# Reworking a minibinder for an archaeal exosome protein

The target is an archaeal exosome protein, shown here as a single chain. The binder is a 77-residue minibinder.

Target sequence: MKYAHTIQITVFATPEEQGEVEKTLIALLDFDPQEEKLAIQHESALGVEKEKIMILRMVFNKERHTSGFLNHLLEKLGPDQKELLCEQAESRLDEELHFFIRLHKSKLLEGEYLITDSGNCYHINITLAVYPHKRAVALALLHKLFK

Starting binder sequence: MEEEEEFELFAKRYNEDGKPRYVAEIPSDFFSDIDYNDKFKELLDKAEEIEKLPNGTVRIVFRDKEIFKQFVKFYFE

Predicted structure:
């Protein structure tokens, strides 16, 4: 069953940590992106001291990928993190029914799925697939998924 | 001035009057979910300018260096 139209994941990395950050991005997925012919987008940028910052981004929209990712995430999140997402569902859901999750970058590199409010994160944007396309239906789905 | 310079997420610029401005250009996706983050909203309320750019980023300009530093720390701490 398809719960999301599109999932986008974005993360910042220094050049030194890029390999580990990319490996961890792939580990978030329940599929091999290369085998599925999906690209991880790489973009470089400069910080205030002209230091190099890498931006890694991935977008996917096929049911096997979006369902695989969500099932994997639900398996890895502890009950306390799921409860937090339920408590914050209203605030994490925008007017277009995008649901946002930020996973703590350093903790995820260590294998711990921890919700953070920081921009130093794996930023996950989930475009929910609900019918009818109403906020109340989306909230009901989120409470079902994260309970 | 080089046309092919790398994208600057965070930069110090000087306006026509020679005064410094502190500029962030953030992918719009990161910007879309800040409505639930009260601290981030407080920082944005102190911005001089906020503009969506055609390249898919949001440009935020701060006059205050200390507010800008807090904004940068949000992405690295």
């Amino acid at each position: 069953m398809k719960y999301a139209h599109t999932i986008q994941i974005t993360v910042f990395a220094t050049p030194e940590e890029q390999g580990e950050v990319e490996k961890t991005l792939i580990a978030l997925l329940d599929f091999d992106p290369q085998e599925e012919k999906l690209a991880i987008q790489h973009e470089s940028a400069l910080g205030v001291e002209k230091e190099k910052i890498m931006i890694l981004r991935m977008v996917f929209n096929k049911e096997r990928h979006t369902s695989g990712f969500l099932n994997h995430l639900l398996e890895k999140l502890g009950p306390d993190q799921k409860e937090l997402l339920c408590e914050q569902a209203e605030s994490r859901l925008d007017e277009e029914l995008h649901f946002f999750i930020r996973l703590h970058k350093s903790k995820l590199l260590e294998g711990e799925y921890l919700i953070t409010d920081s921009g130093n994160c794996y930023h996950i944007n989930i475009t929910l697939a609900v019918y009818p396309h109403k906020r109340a239906v989306a909230l009901a789905l989120l409470h079902k998924l994260f309970k | 001035m080089e046309e092919e310079e790398e994208f600057e997420l965070f930069a110090k610029r000087y306006n026509e009057d020679g005064k410094p401005r502190y500029v962030a250009e953030i992918p719009s996706d990161f910007f879309s979910d800040i409505d639930y983050n009260d601290k981030f909203k407080e920082l944005l309320d102190k911005a001089e300018e906020i503009e969506k750019l055609p390249n898919g980023t949001v440009r935020i300009v701060f006059r205050d260096k200390e507010i800008f530093k807090q904004f940068v720390k949000f992405y690295f701490e």

All the structures and binding effects described here are computed estimates, and only experiments could confirm them.

The site on the target is a sheet surface with loops at its edge. Strand residues T10, F12, A45, L46, I53 and I55 offer mostly nonpolar surface, while K50, R57 and R102 add positive charge. The loop from D117 to N120 forms one border, and S91 and R92 lie on a helix.

In the starting model, the binder's N-terminal segment, E6 to F10, runs along target residues S44 to V48, with backbone-to-backbone hydrogen bonds from F7, L9 and F10. Helix 1 brings D29 to Q8 and R57, F30 to F12, and D33 to R102. Helix 3 places F74, Y75 and F76 near the D117–N120 loop, F12 and I53.

Each step below tries one or more mutations on the best design so far, called the baseline.

## Step 1: F7Y, D29E and F76L

Together, F7Y in the N-terminal loop, D29E in helix 1 and F76L in helix 3 give a large predicted gain. F7 packs on the target's A45; Y7 also reaches E43 and I55 and keeps the backbone pairing with L46. D29 bonds to Q8 and forms a salt bridge with R57; E29 keeps both and adds a hydrogen bond to T10. L76 still packs on I53, much as F76 did, and the unmutated P27 now touches F12. The longer acidic side chain at 29 probably helps it reach T10, but this step cannot divide the credit among the three. The baseline now carries Y7, E29 and L76.

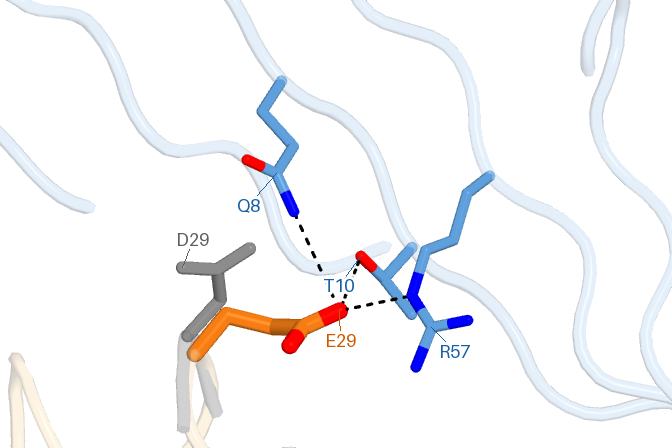
D29E with target residues Q8, T10 and R57; the old side chain is gray, the new one orange and the target blue. These views use one predicted model apiece and draw its polar contacts as dashes; only those that persist from model to model count as bonds in the text.

## Step 2: S32R

S32R, in helix 1, brings no clear predicted change. S32 is a small residue resting against the target's F100. R32 keeps that contact and adds salt bridges to D94 and E96 and a hydrogen bond to H98. Opposite charges suit each other here, yet the estimate does not move; perhaps the new pairs only repay the cost of taking charged groups out of water. The baseline keeps S32.

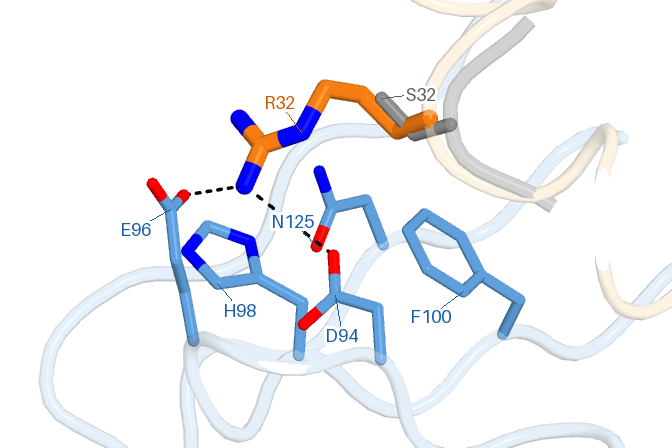
S32R beside target residues D94, E96, H98 and F100.

## Step 3: Y7V, Y36Q and E77T

Combining Y7V, Y36Q and E77T causes a large predicted loss. In the baseline, Y7 packs on E43, A45 and I55, and Y36 in helix 1 packs on S91, R92 and F100 and hydrogen-bonds to R92. E77, at the C-terminus, has only slight contact with N120. The modelled complex is no longer reliable, so the new contacts cannot be read. Losing two aromatic rings is a likely contributor, though the three effects cannot be separated. The baseline is unchanged.

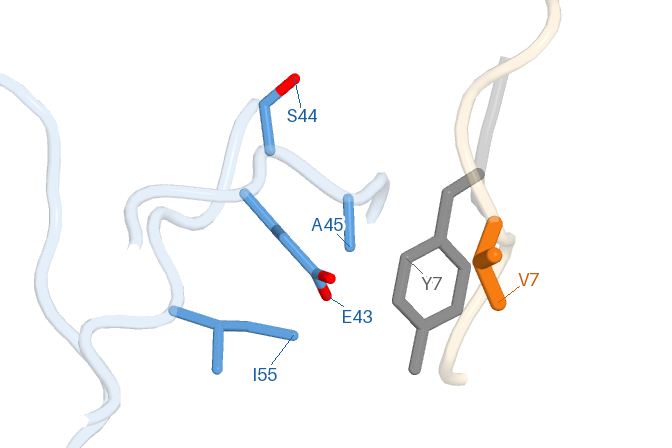
Y7V near target residues E43, S44, A45 and I55.

## Step 4: L9V

L9V is a single mutation in the N-terminal loop, and it carries a large predicted loss. L9 packs on the target's F12 and I53 while its backbone pairs with L46. Valine is also nonpolar but smaller, so it may fill the space between F12 and I53 less well. No dependable placement of V9 emerges to test that idea. L9 stays.

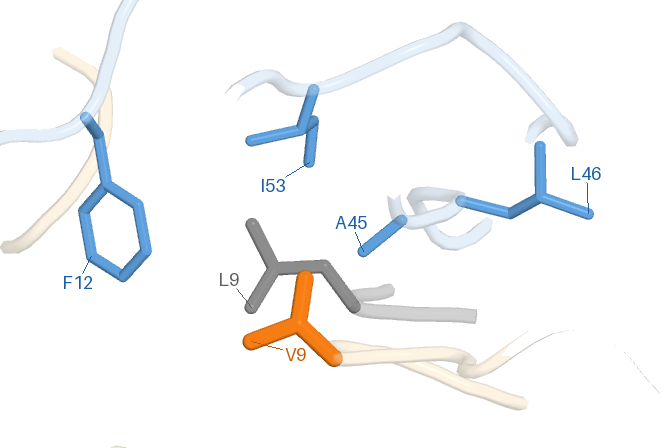
L9V with target residues F12, A45, L46 and I53.

## Step 5: Y7K, F68M and F74L

With Y7K, F68M and F74L made together, the result is again a large predicted loss. Y7 lies against E43, A45 and I55, F68 in helix 3 packs on V48, and F74 packs on D117, S118 and G119 while its backbone bonds to the same loop. All three mutations remove an aromatic ring, and Y7K also sets a charge beside nonpolar A45 and I55. Those changes plausibly weaken the packing, but the model gives no trustworthy interface and no way to single one out. None is kept.

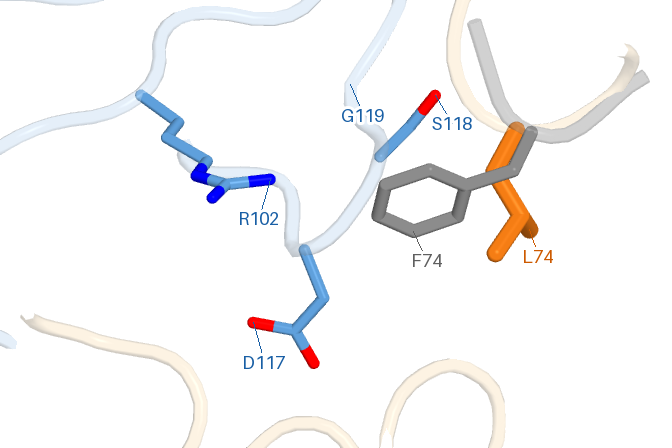
F74L next to target residues R102, D117, S118 and G119.

## Step 6: E8D

E8D shortens an acidic side chain in the N-terminal loop, with no clear predicted change. E8 packs on L46 and forms a salt bridge with K50. D8 keeps the salt bridge but gives up the L46 packing. Nearby, E6 gains a hydrogen bond and packing with S44, while Y7 loses its contact with E43. Retaining the negative charge opposite K50 may be what holds the estimate steady. The baseline still has E8.

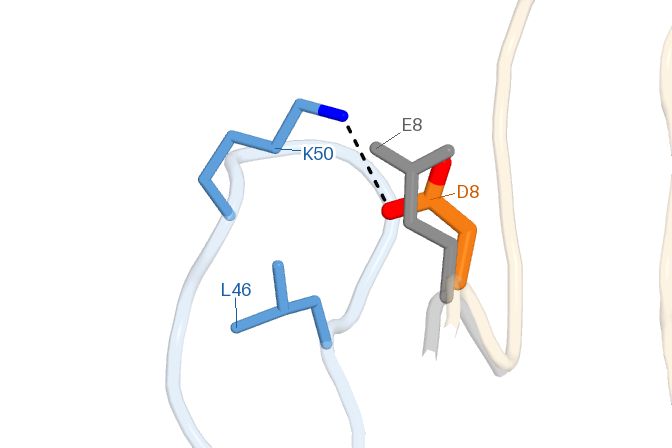
E8D with target residues L46 and K50.

## Step 7: P27T

P27T, in strand 2 of the binder, produces a large predicted loss. P27 packs on the target's F12, an aromatic residue that also receives L9 and F30. Threonine is more polar than proline, which may suit this nonpolar spot less well. The prediction offers no settled position for T27, so the contacts cannot confirm it. P27 is retained.

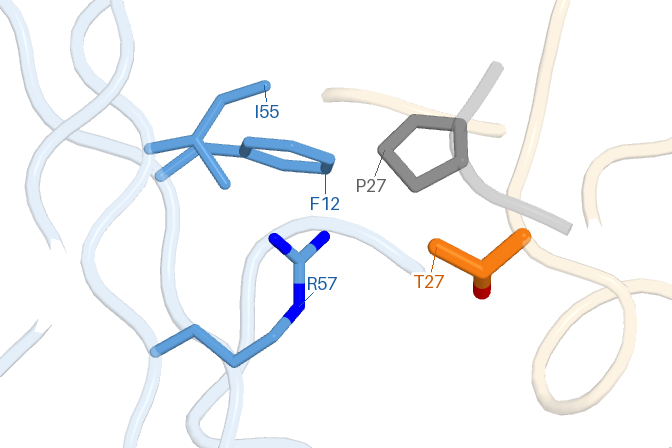
P27T near target residues F12, I55 and R57.

## Step 8: F10T, Y36S and Y75S

F10T, Y36S and Y75S, tried as a set, lead to a large predicted loss. F10 packs on G47, V48 and I53 and pairs through its backbone with L46 and V48. Y36 packs on S91, R92 and F100, and Y75 packs on F12 and G119. Each mutation swaps a large aromatic side chain for a small polar one, so lost packing is the natural suspicion. How much each position matters remains open, because the three change at once and the complex is not confidently modelled. The baseline stands.

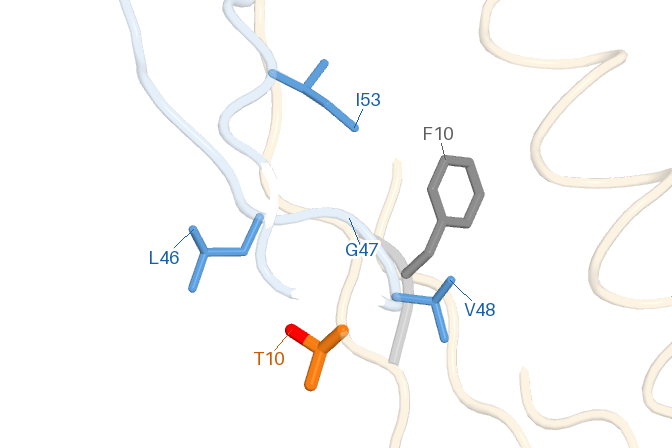
F10T, laid onto the earlier design's pose, with target residues L46, G47, V48 and I53.

## Step 9: E77V

At the C-terminal residue, E77V gives a large predicted loss. E77 has only marginal contact with the target's N120, whereas V77 makes a hydrogen bond to N120 through its backbone. On contacts alone this looks like an improvement, so the listed interactions do not explain the result. E77 remains in the baseline.

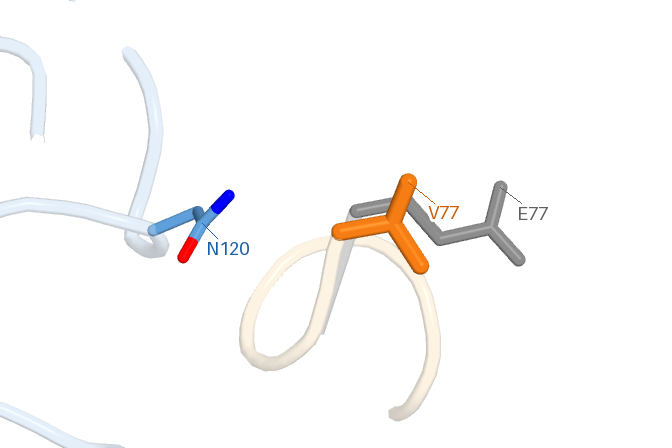
E77V beside target residue N120.

## Step 10: F74K

F74K, in helix 3, results in a large predicted loss. F74 packs on D117, S118 and G119, and its backbone hydrogen-bonds to S118, G119 and N120. Lysine could in principle attract D117, but it lacks the flat aromatic surface that lies on this loop, and R102 nearby is also positive. Either could count against it; no reliable pose is available to decide. F74 stays.

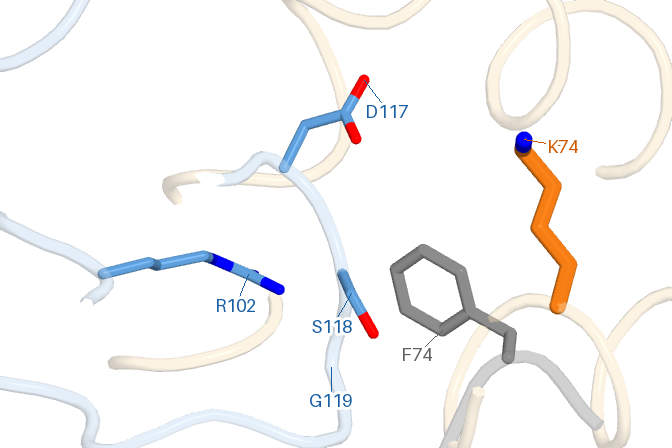
F74K with target residues R102, D117, S118 and G119.

## Step 11: Y7F

Y7F removes one hydroxyl group and brings a predicted loss. F7 still packs on E43, A45 and I55, and its backbone still pairs with L46. E6 even gains a hydrogen bond and packing with S44. The missing polar group, close to charged E43, is the simplest suspect, although no listed contact of Y7 disappears. Because this mutation reverses F7Y alone, it suggests that Y7 contributed to the gain in step 1. Y7 is kept.

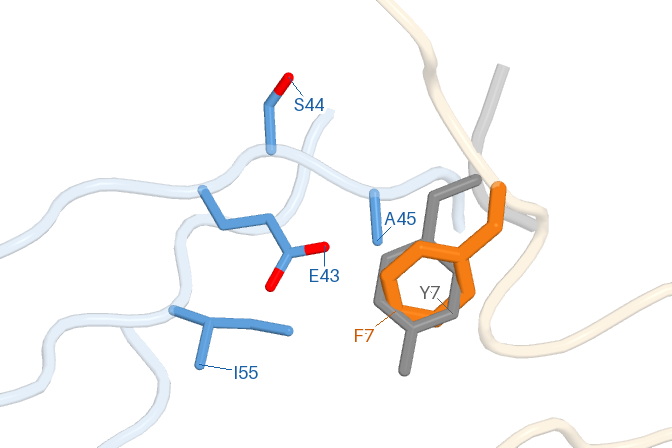
Y7F near target residues E43, S44, A45 and I55.

## Step 12: F74Y

F74Y adds a hydroxyl group to the ring in helix 3, for a predicted gain. Y74 preserves the packing on D117, S118 and G119 and all the backbone hydrogen bonds of F74. Its side chain adds hydrogen bonds to R102 and to the backbone of D117. The likely reason is that tyrosine keeps the aromatic surface while giving these polar partners something to bond with. Y74 joins the baseline.

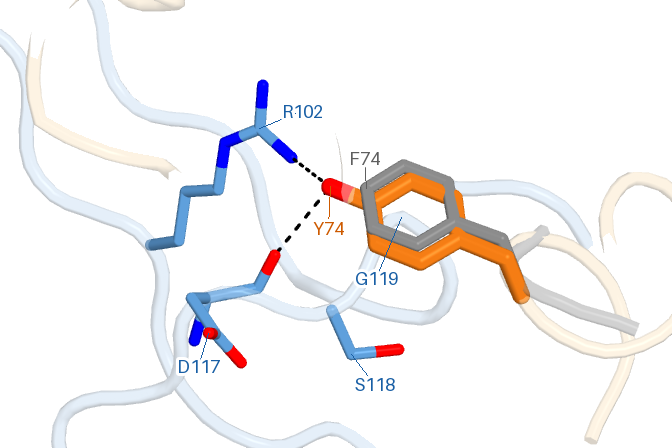
F74Y with target residues R102, D117, S118 and G119.

## Step 13: Y75F

One residue along, Y75F removes a hydroxyl group, and the outcome is a predicted gain. Both Y75 and F75 pack on F12 and G119. The tyrosine hydroxyl has no listed partner on the target, so a less polar ring may simply suit F12 better. The baseline now has F75 as well as Y74.

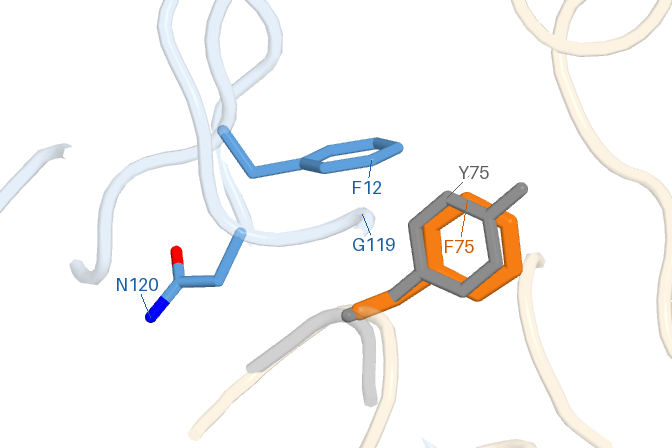
Y75F next to target residues F12, G119 and N120.

## Step 14: E77Q

E77Q yields no clear predicted change. E77 has little contact with N120; Q77 gains a backbone hydrogen bond to it, and neighbouring L76 also touches F12. The same backbone bond appeared with V77, which fared much worse, so that bond does not set the outcome. Glutamine, like glutamate, is polar, which may be why it is tolerated. E77 is left in place.

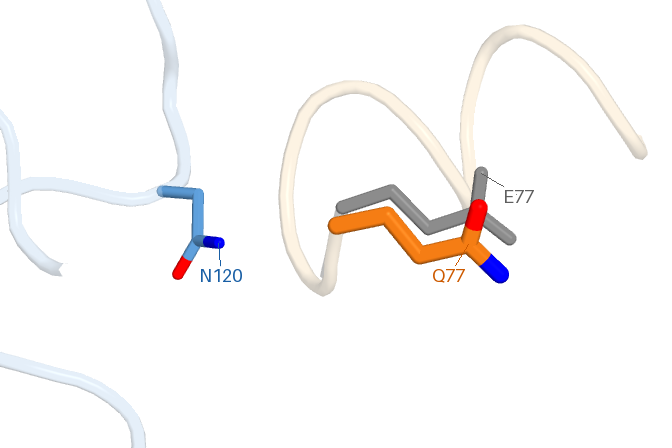
E77Q beside target residue N120.

## Step 15: Y74N

Y74N leads to a large predicted loss. Y74 bonds to R102 and the backbone of D117, packs on D117, S118 and G119, and has backbone bonds to S118, G119 and N120. N74 retains only the backbone pairing with G119. Elsewhere, D33 loses its hydrogen bond to H123. Asparagine is polar but small and not aromatic, so it probably cannot replace either the packing or the reach of tyrosine. Y74 remains.

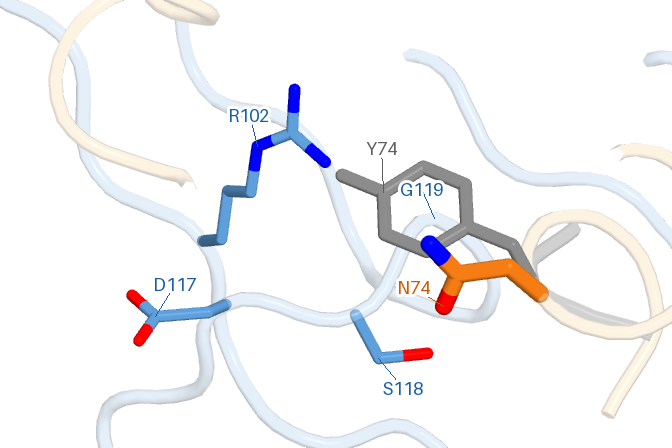
Y74N with target residues R102, D117, S118 and G119.

## Step 16: K12R

K12R, in strand 1 of the binder, makes no clear predicted difference. K12 sits at the edge of the interface, just touching V48; R12 makes similarly slight contact with V48 and E49. The positive charge is unchanged and little is at stake in the contacts, which fits the flat result. K12 stays.

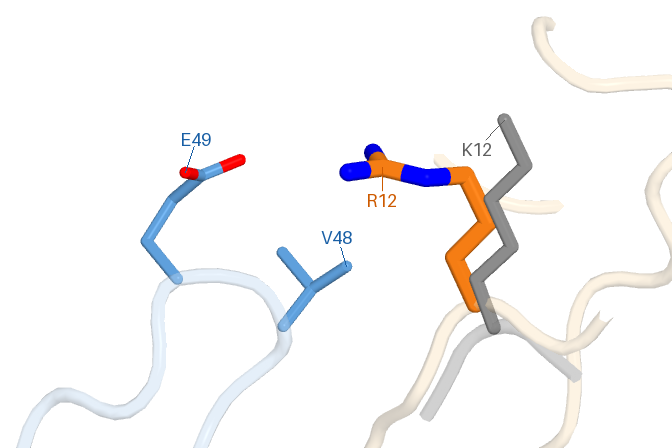
K12R near target residues V48 and E49.

## Step 17: R13K

R13K, also in strand 1, shows no clear predicted change. Neither R13 nor K13 has a steady contact with the target, and both are positively charged. A neutral result is therefore unsurprising. R13 is retained.

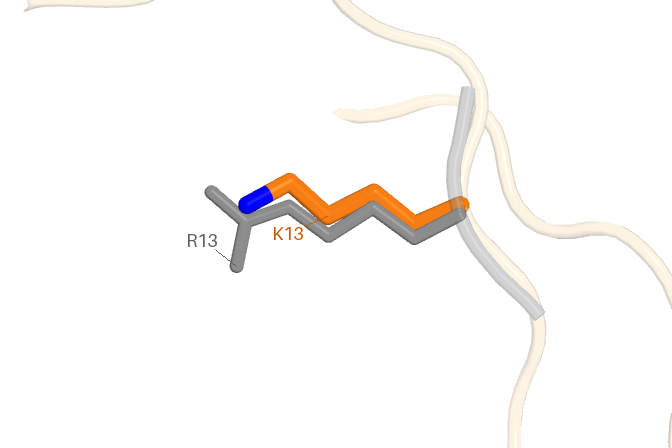
R13K, with no target residue close enough to be drawn.

## The best design

The best design is the baseline after step 13. It carries F7Y, D29E, F74Y, Y75F and F76L, and shows a large predicted gain over the start.

Final binder sequence: MEEEEEYELFAKRYNEDGKPRYVAEIPSEFFSDIDYNDKFKELLDKAEEIEKLPNGTVRIVFRDKEIFKQFVKYFLE

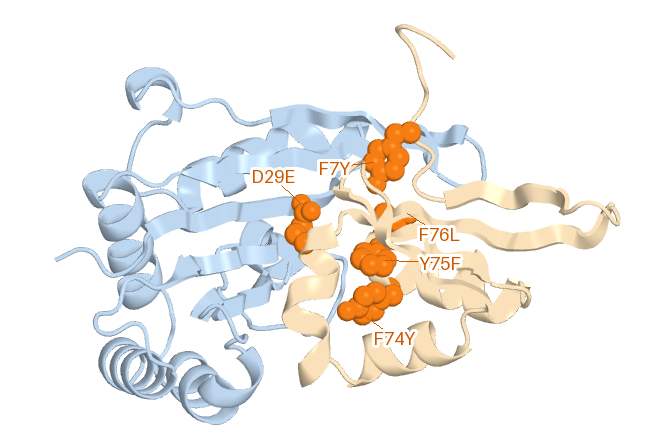
The whole final complex, with the target pale blue, the binder pale orange and the side chains that differ from the start as orange spheres.

## What this target wants from a binder

The predictions favor an N-terminal segment that pairs with the target's L46 and V48 through its backbone while its side chains cover the nonpolar strands. Position 7 favors tyrosine: phenylalanine alone does worse, and valine and lysine fail in combinations. Position 9 favors leucine over valine, and position 27 favors proline over threonine. At position 8, either acid can face K50.

In helix 1, an acid at 29 suits R57 and T10. Glutamate is present in the best design, but its own share of the first gain is untested. Y36 packs on S91 and R92, and replacing it appears only in failed combinations, so keeping it is cautious advice. The same holds for F10 and F68, near V48.

Helix 3 has the clearest lesson. Position 74 wants an aromatic ring with a hydroxyl group, which can pack on the D117–G119 loop and bond to R102 and D117; lysine and asparagine are predicted to be poor there. Position 75 faces F12 and prefers plain phenylalanine to tyrosine. L76 packs on I53, though its separate effect is unknown.

At position 77, avoid valine; glutamate and glutamine look equivalent. Extra charge at 32 and lysine-arginine swaps at 12 and 13 offer no clear predicted benefit. The broader caution is that a longer list of contacts does not guarantee a better prediction, as S32R and E77V both show.